# Shaping a nanobody against ribosomal protein uS17m

An isoleucine on a β-strand, flanked by other small and branched side chains, marked a nonpolar patch on the target, the small ribosomal subunit protein uS17m from Schizosaccharomyces. The binder was a 118-residue nanobody. All structures and binding effects here were computed rather than measured, and may be mistaken.

Target sequence: MKLNYVGIVISRAMPKTAKVRVAKEKFHPVVKKYVTQYQNYMVQDDLNCNVGDAVTIQPCRPRSATKRFEIIKILSTANRMSPASEISKE

Starting nanobody: QVQLVESGGGLVQAGGSLRLSCVVSGSVSRILREGWYRQAPGKQRELVAAILMGGILYYVDSVKGRFTISKDNAKKTVYLQMNSLKPEDTADYFCNLNYLGYGFHDVWGQGTQVTVSS

Backbone model:
């Protein structure tokens, strides 16, 4: 089962490690609506992403106590040169 | 469906100010990044300022303290207040929106020219 998330890189404080923020929708049983909740993941960054990049992350074998995800794709980069872009499907 | 319309560009003297506006039309959910990019002649496009998911602000070093990004959710508008403008700020400025709907969406405006004369 694939549990890929799309998020935004919000920091890169450690080598080959990025913090990626993911927006999740969670059903609120009292309000009976979906609400947006944010979750931060510490992820393996072998693609050397920049803060602000939109990325896809997927589960990987644990690299540390907190690093259970890795970046597999940059969807939109902070240094993008052209508005013409390809949306990759996996 | 989602469109971005920029305004506010123009010619301004060094030291002056401009405020760029980007009106978002259409329905969006789970916004990842709302940002302003710029591209000067002969240079690569660069991210200037962004509101990252959850309200985290980003600025490129060359504009810190001079530019301010903000948004008005009621008007569905993203602003870039540019103060203390310099000739090196001359560029086409583009509004950009990344959001999740059915899949990942990367939407761009047509751009607005900012020219800063010395």
């Amino acid at each position: 089962m694939k549990l890929n998330y799309v998020g935004i890189v919000i920091s890169r404080a450690m080598p080959k490690t990025a913090k990626v923020r993911v927006a999740k929708e969670k059903f609120h049983p009292v309000v009976k609506k979906y609400v947006t909740q944010y979750q931060n993941y510490m992820v393996q960054d072998d693609l050397n992403c920049n803060v602000g990049d939109a990325v896809t992350i997927q589960p990987c074998r644990p690299r540390s106590a907190t690093k259970r995800f890795e970046i597999i794709k940059i969807l939109s980069t902070a240094n993008r040169m052209s508005p013409a872009s390809e949306i990759s499907k996996e | 469906q989602v469109q971005l319309v920029e305004s506010g560009g123009g010619l301004v003297q060094a030291g002056g100010s401009l405020r760029l506006s980007c009106v978002v039309s259409g329905s969006v959910s789970r916004i990842l990044r709302e940002g302003w990019y710029r591209q000067a002649p002969g240079k690569q496009r660069e991210l200037v300022a962004a509101i990252l998911m959850g309200g985290i602000l980003y600025y490129v070093d060359s504009v810190k303290g001079r530019f301010t990004i903000s948004k008005d959710n009621a008007k569905k508008t993203v602003y870039l207040q540019m103060n203390s403008l310099k000739p090196e700020d001359t560029a086409d400025y583009f509004c950009n929106l990344n959001y999740l709907g059915y899949g990942f969406h990367d939407v761009w405006g047509q751009g607005t020219q900012v020219t800063v004369s010395s």

Residues are numbered sequentially along each chain, without an antibody scheme. That isoleucine, target Ile8, initially lay against Leu52 and Met53 of the binder's CDR2. Arg33 in CDR1 and Asn98 in CDR3 hydrogen-bonded to Ser76 in a target loop, while the framework met target Thr77, Ala78 and Met81.

Each step modified the template, the best design so far. Replacements were kept only where a new template is declared.

## Step 1: Leu32Ser + Met53Phe

Once Leu32Ser + Met53Phe was introduced, the nanobody became a weaker binder in the prediction. Leu32 had only grazed the target, whereas Met53 had spread across target Gly7, Ile8, Arg21 to Ala23 and Tyr38. The variant could not be placed reliably. A rigid ring may have fitted less well than flexible methionine, although serine could also have been responsible.

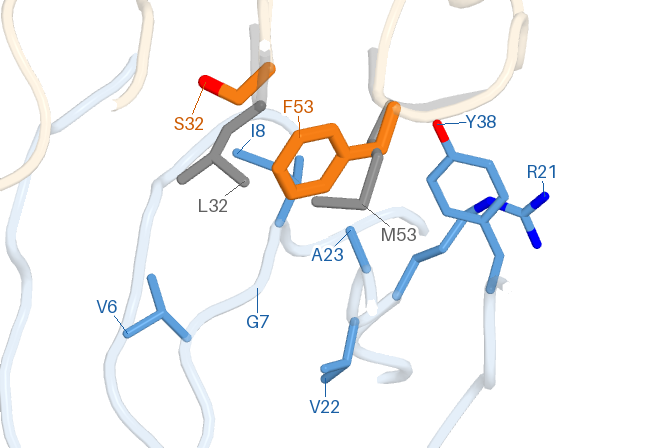
Met53Phe and Leu32Ser near target Ile8, Arg21 and Tyr38, with old side chains gray, new ones orange and target residues blue. Throughout, dashed lines are the polar contacts of just the one model drawn; the description keeps to bonds found in a majority of the models.

## Step 2: Arg30Ser + Asn98Asp

For predicted binding, Arg30Ser + Asn98Asp was essentially inconsequential. Serine, like arginine before it, merely brushed target Glu25. Aspartate, similar in shape to asparagine, preserved the hydrogen bond to target Ser76, which may explain why its charge was tolerated.

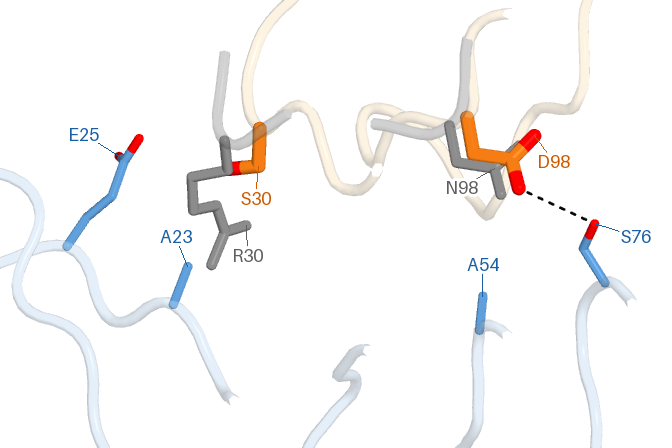
Asn98Asp and Arg30Ser with target Ala23, Glu25, Ala54 and Ser76.

## Step 3: Leu32Ala + Leu52Asp

Leu32Ala + Leu52Asp was expected to lower affinity sharply. Leu32 had been peripheral, but Leu52 had rested on target Ile8 and Gly52, and no dependable arrangement emerged for the variant. Burying a carboxylate against nonpolar surface is costly, a plausible cause that this pair did not isolate.

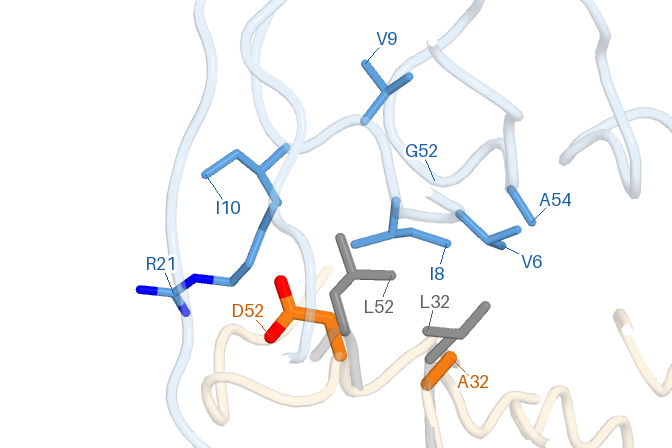
Leu52Asp and Leu32Ala, overlaid on the template's pose, near target Val6, Ile8, Ile10 and Gly52.

## Step 4: Arg30Asn + Phe104Leu

Judged against the template, Arg30Asn + Phe104Leu conferred little change in modelled binding. Asn30 made no lasting contact. In CDR3, Phe104 had covered target Ala54, Leu75 and Ser76, while leucine retained only Leu75. Binder Tyr37 lost its hydrogen bond to target Thr77, but Asp106 gained one to target Ser76, perhaps compensating.

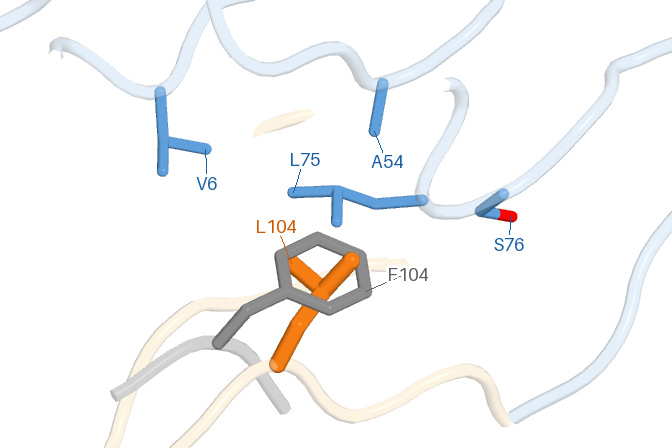
Phe104Leu beside target Val6, Ala54, Leu75 and Ser76.

## Step 5: Arg30His + Leu100Tyr

With Arg30His + Leu100Tyr in place, the nanobody was predicted to bind neither more tightly nor more weakly. His30 lay against target Glu25 and hydrogen-bonded to it, and Tyr100 took over leucine's contact with target Val6. The added bond brought no evident benefit, possibly because water competes well for such polar groups.

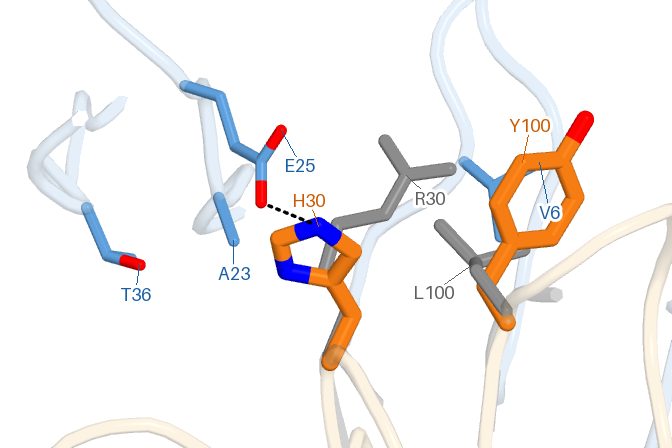
Arg30His and Leu100Tyr with target Val6, Ala23, Glu25 and Thr36.

## Step 6: Leu52Gln + Leu100Phe

For computed binding, Leu52Gln + Leu100Phe was harmful. The two leucines had covered target Ile8, Gly52 and Val6; where their successors sat was uncertain. Since position 100 had just accepted a ring, suspicion fell on the polar side chain at 52.

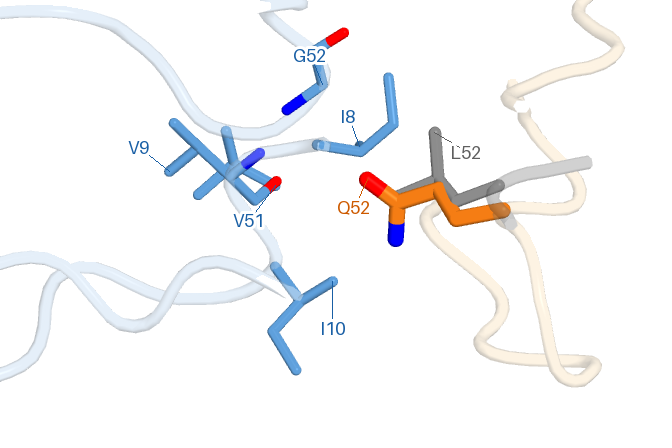
Leu52Gln near target Ile8, Ile10, Val51 and Gly52.

## Step 7: Phe104Ile + Asp106Asn

Phe104Ile + Asp106Asn was expected to leave affinity roughly intact. Of the ring's partners, isoleucine kept only target Leu75, and residue 106 still just skimmed target Ser76. Binder Arg33 and Tyr37 lost hydrogen bonds to target Ser76 and Thr77, while Arg30 gained one to the backbone of target Ala23. Those loop bonds therefore seemed dispensable.

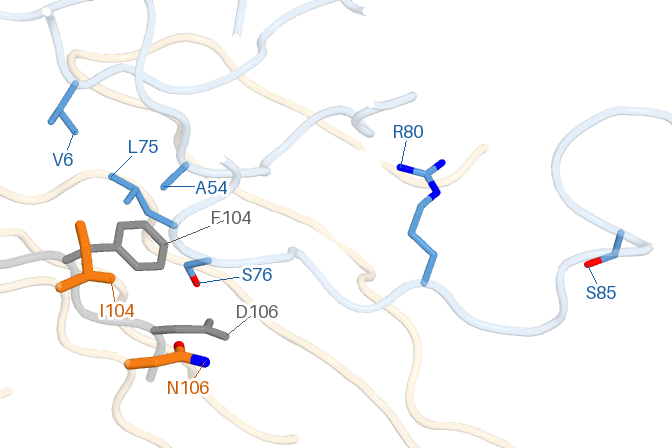
Phe104Ile and Asp106Asn with target Ala54, Leu75 and Ser76.

## Step 8: Arg33Lys + Ile56Leu

Relative to the template, Arg33Lys + Ile56Leu conferred greatly improved predicted binding, and the variant became the new template. Arg33 had bridged target Ser76 and the Gly52 backbone. Lysine kept the backbone bond and settled against target Ile8 and Gly52, while residue 56 moved from target Ile10 to Arg21.

The whole binder shifted: framework Leu47 exchanged target Ala78 for Val51, and Asp106 bonded to the backbone of target Thr77. Lysine's hydrocarbon stem and compact charged tip may have suited this partly nonpolar spot, though the two replacements were not separated.

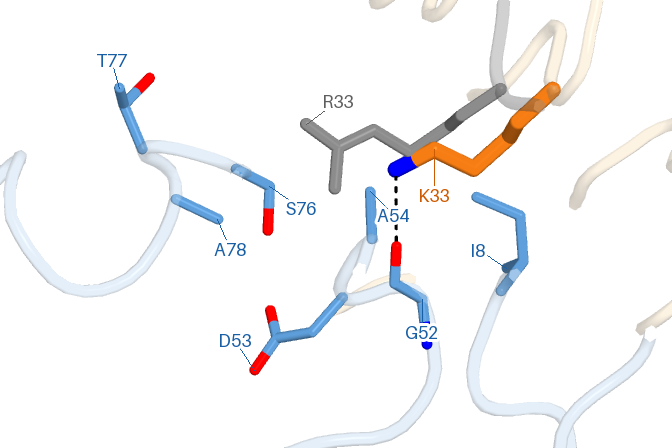
Arg33Lys among target Ile8, Gly52 and Ser76.

## Step 9: Leu32Ile + Phe104Val

Once Leu32Ile + Phe104Val was introduced, modelled binding became weaker. Leu32 had come to rest on target Ile8, which isoleucine scarcely reached. Val104 kept target Leu75 but traded Ala54 for Val6. Both β-branched side chains may have filled their spaces less well.

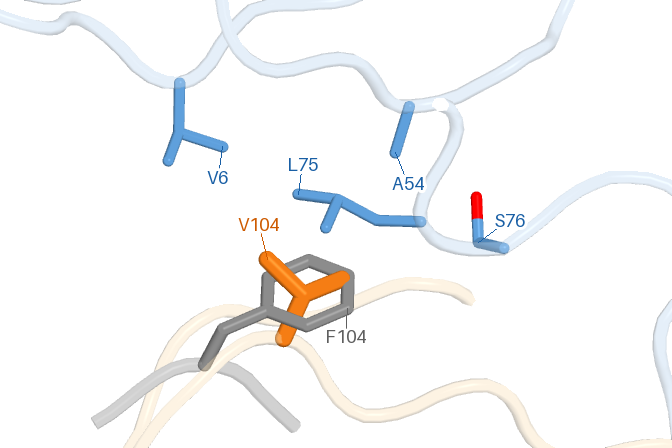
Phe104Val beside target Val6, Ala54 and Leu75.

## Step 10: Arg30Asn + Lys33Arg

For predicted binding, Arg30Asn + Lys33Arg was very harmful. Arg33 recovered its bond to target Ser76 but gave up lysine's contact with target Ile8, and the binder shifted, returning Leu47 from target Val51 to Ala78. Position 30 stayed marginal. Because Arg30Asn had been tolerated in step 4, the result suggested that lysine at 33 mattered.

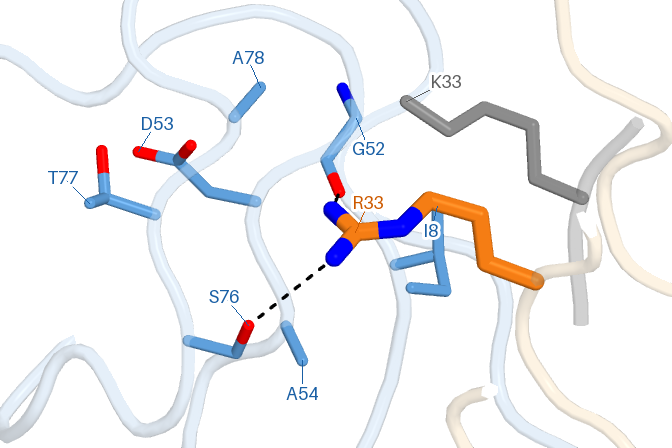
Lys33Arg with target Ile8, Gly52, Ser76 and Ala78.

## Step 11: Gly54His + Phe104Arg

Gly54His + Phe104Arg was expected to reduce affinity severely. Gly54 had sat just within reach of target Arg21 and Tyr38, and Phe104 on target Ala54 and Leu75. No trustworthy complex resulted, so crowding by histidine and a charge on a nonpolar patch both remained conjectures.

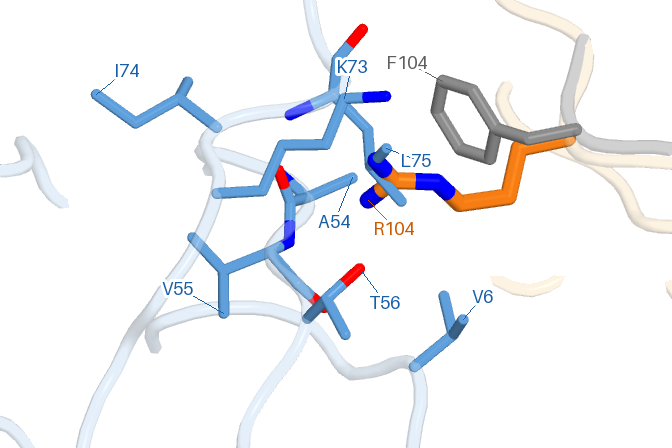
Phe104Arg, superimposed on the template's pose, near target Val6, Ala54 and Leu75.

## Step 12: Lys33Ile + Tyr58Arg

Judged against the template, Lys33Ile + Tyr58Arg conferred much poorer computed binding. The variant's position was unresolved. An isoleucine side chain cannot supply lysine's hydrogen bond to target Gly52, and arginine replaced a ring that had leaned on target Val51. Either loss could have contributed.

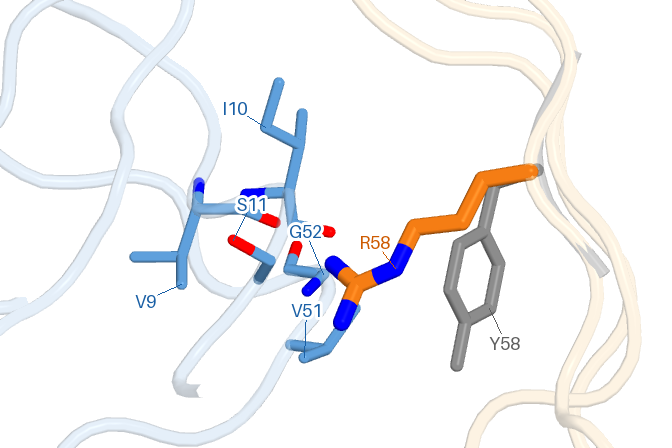
Tyr58Arg, laid onto the template's pose, near target Ile10, Val51 and Gly52.

## Step 13: Leu52Phe + Met53Leu

Once Leu52Phe + Met53Leu was introduced, the nanobody became a tighter predicted binder and served as the new template. Phe52 retained target Ile8 and Ile10 and extended to Val51 and Gly52. Leu53 released target Ile8 and Val22 but kept Arg21, Ala23 and Tyr38, including its backbone bond to Arg21. Broader nonpolar coverage by the ring may have outweighed the losses, which included binder Asp106's bonds to target Thr77.

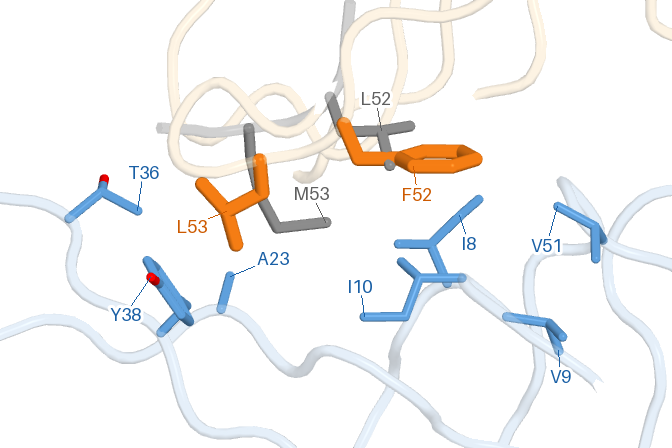
Met53Leu and Leu52Phe with target Ile8, Ile10, Ala23, Tyr38 and Val51.

## Step 14: Leu53Ile + Asn98Arg

For modelled binding, Leu53Ile + Asn98Arg was strongly detrimental. Ile53 kept leucine's contacts and added target Val22. Where Asn98 had hardly engaged the target, arginine hydrogen-bonded to target Gly52, Ser76 and Thr77. These gains did not explain the result, although an accompanying shift of the binder hinted that arginine was difficult to accommodate.

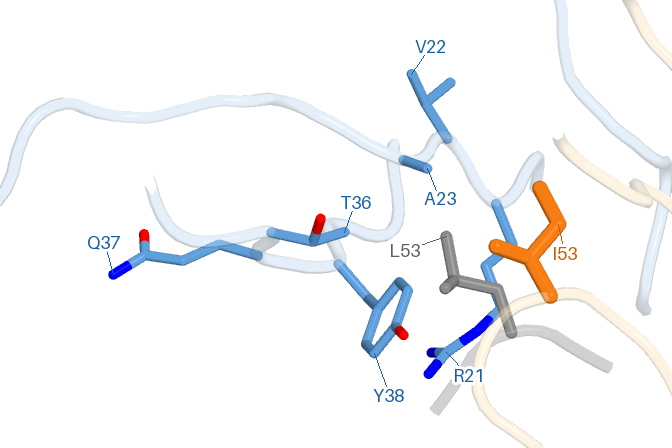
Leu53Ile beside target Arg21, Val22, Ala23 and Tyr38.

## Step 15: Tyr58His + Asp106Glu

Tyr58His + Asp106Glu was expected to raise affinity, and both replacements entered a new template. His58 preserved the ring contact with target Val51. Glu106 stayed against target Ser76 and added hydrogen bonds to the backbone and side chain of target Thr77, plausibly through the reach of its extra methylene. Framework Gln39 and Trp108 also gained bonds, to target Met81 and Thr77 respectively. Neither replacement was tested alone.

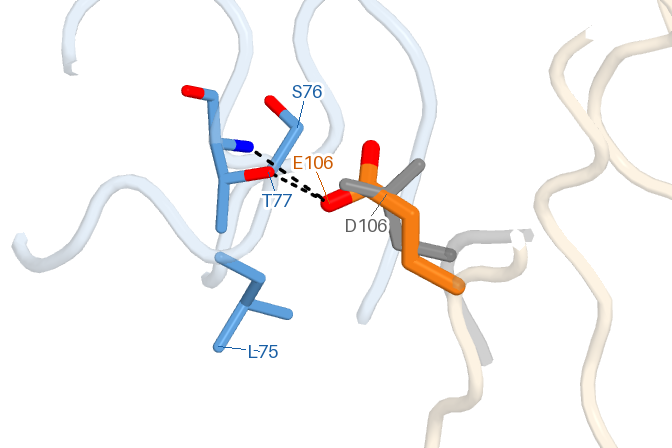
Asp106Glu alongside target Leu75, Ser76 and Thr77.

## Step 16: Leu32His + Leu53Phe

Compared with the template, Leu32His + Leu53Phe conferred greatly diminished predicted binding. His32 pressed on target Val6, Ile8 and Ala23, which leucine had only brushed. Phe53 kept its backbone bond, but its packing moved from target Arg21 toward Thr36 and Gln37. Binder Gln39 lost its bond to target Met81, and Leu100 left target Val6. The rings may have gained local contact at the expense of overall fit.

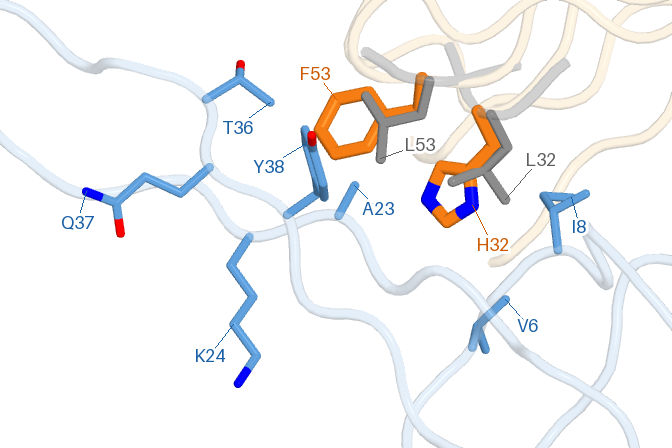
Leu53Phe and Leu32His with target Val6, Ile8, Ala23, Thr36 and Tyr38.

## Step 17: Leu56Met + Asn98Lys

With Leu56Met + Asn98Lys introduced, the nanobody became a far weaker binder in the model. Methionine kept leucine's contacts with target Ile10 and Arg21. Lys98 reached target Ser76 and bonded to the Gly52 backbone, while binder Lys33 lost its own bond there. Together with step 14, this suggested that a long cation at 98 competed with Lys33 for the same site.

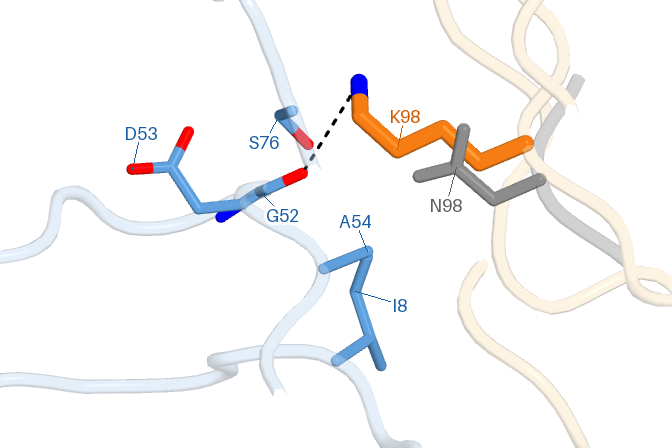
Asn98Lys near target Ile8, Gly52, Ala54 and Ser76.

## Step 18: Leu32Phe + Leu56Trp

For computed binding, Leu32Phe + Leu56Trp was harmful. Phe32 turned leucine's glancing contacts into packing against target Val6 and Gly7, but Trp56 found no partners beyond target Ile10 and Arg21. Framework Gln39 and Arg45 lost their holds on target Met81, so the added bulk may have disturbed the binder's seating.

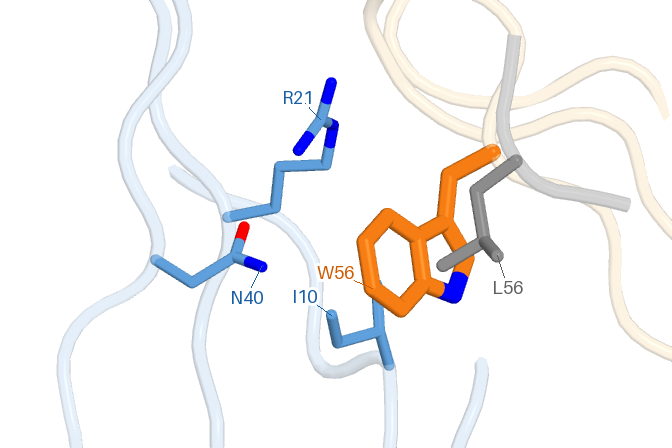
Leu56Trp beside target Ile10, Arg21 and Asn40.

## Step 19: Leu53Arg + Glu106Leu

Leu53Arg + Glu106Leu was expected to lower affinity steeply. No credible binding geometry was found. Arginine brought a positive charge to a position facing target Arg21, and leucine could not reproduce glutamate's bonds to target Thr77, so either might have been at fault.

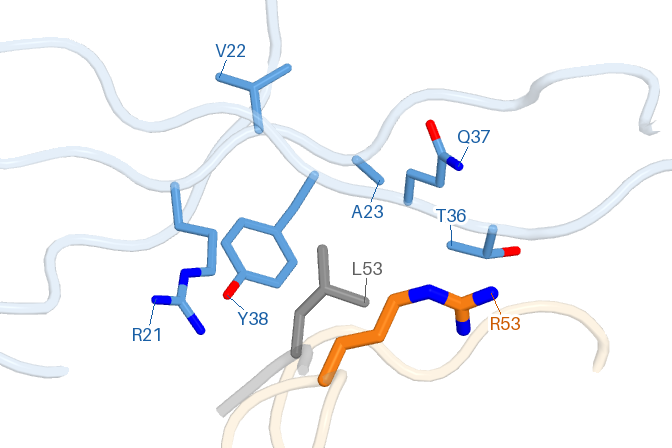
Leu53Arg, overlaid on the template's pose, near target Arg21, Ala23 and Tyr38.

## The resulting design and the target's preferences

The best design was the template from step 15, carrying Arg33Lys + Leu52Phe + Met53Leu + Ile56Leu + Tyr58His + Asp106Glu. It was predicted to bind far better than the starting nanobody, through a confidently modelled interface.

Final nanobody: QVQLVESGGGLVQAGGSLRLSCVVSGSVSRILKEGWYRQAPGKQRELVAAIFLGGLLHYVDSVKGRFTISKDNAKKTVYLQMNSLKPEDTADYFCNLNYLGYGFHEVWGQGTQVTVSS

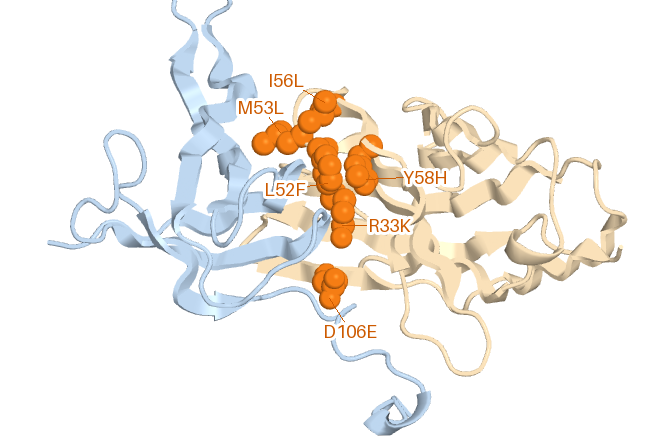
The final complex, with the target pale blue, the binder pale orange and side chains differing from the start as orange spheres.

The predictions favored nonpolar cover for the target's strands, with well-placed hydrogen bonds nearby, although paired replacements make each single preference an inference. At the center, Phe52 covered target Ile8, Ile10, Val51 and Gly52, and Lys33 combined packing with a bond to the target Gly52 backbone. Leucines at 53 and 56 flanked target Arg21, and a ring at 58 met target Val51. A sizeable hydrophobic residue at 104 suited target Leu75, while Glu106 and the framework held the target loop from Ser76 to Met81. Positions 30 and 100 appeared more tolerant.

The predictions disfavored designs with polar residues at 52, arginine or isoleucine at 33, phenylalanine or arginine at 53, long cations at 98, or arginine at 58 or 104. Every pair that replaced Leu32 also fared worse. Extra contacts alone were a poor guide, since several variants gained them while their predicted binding fell.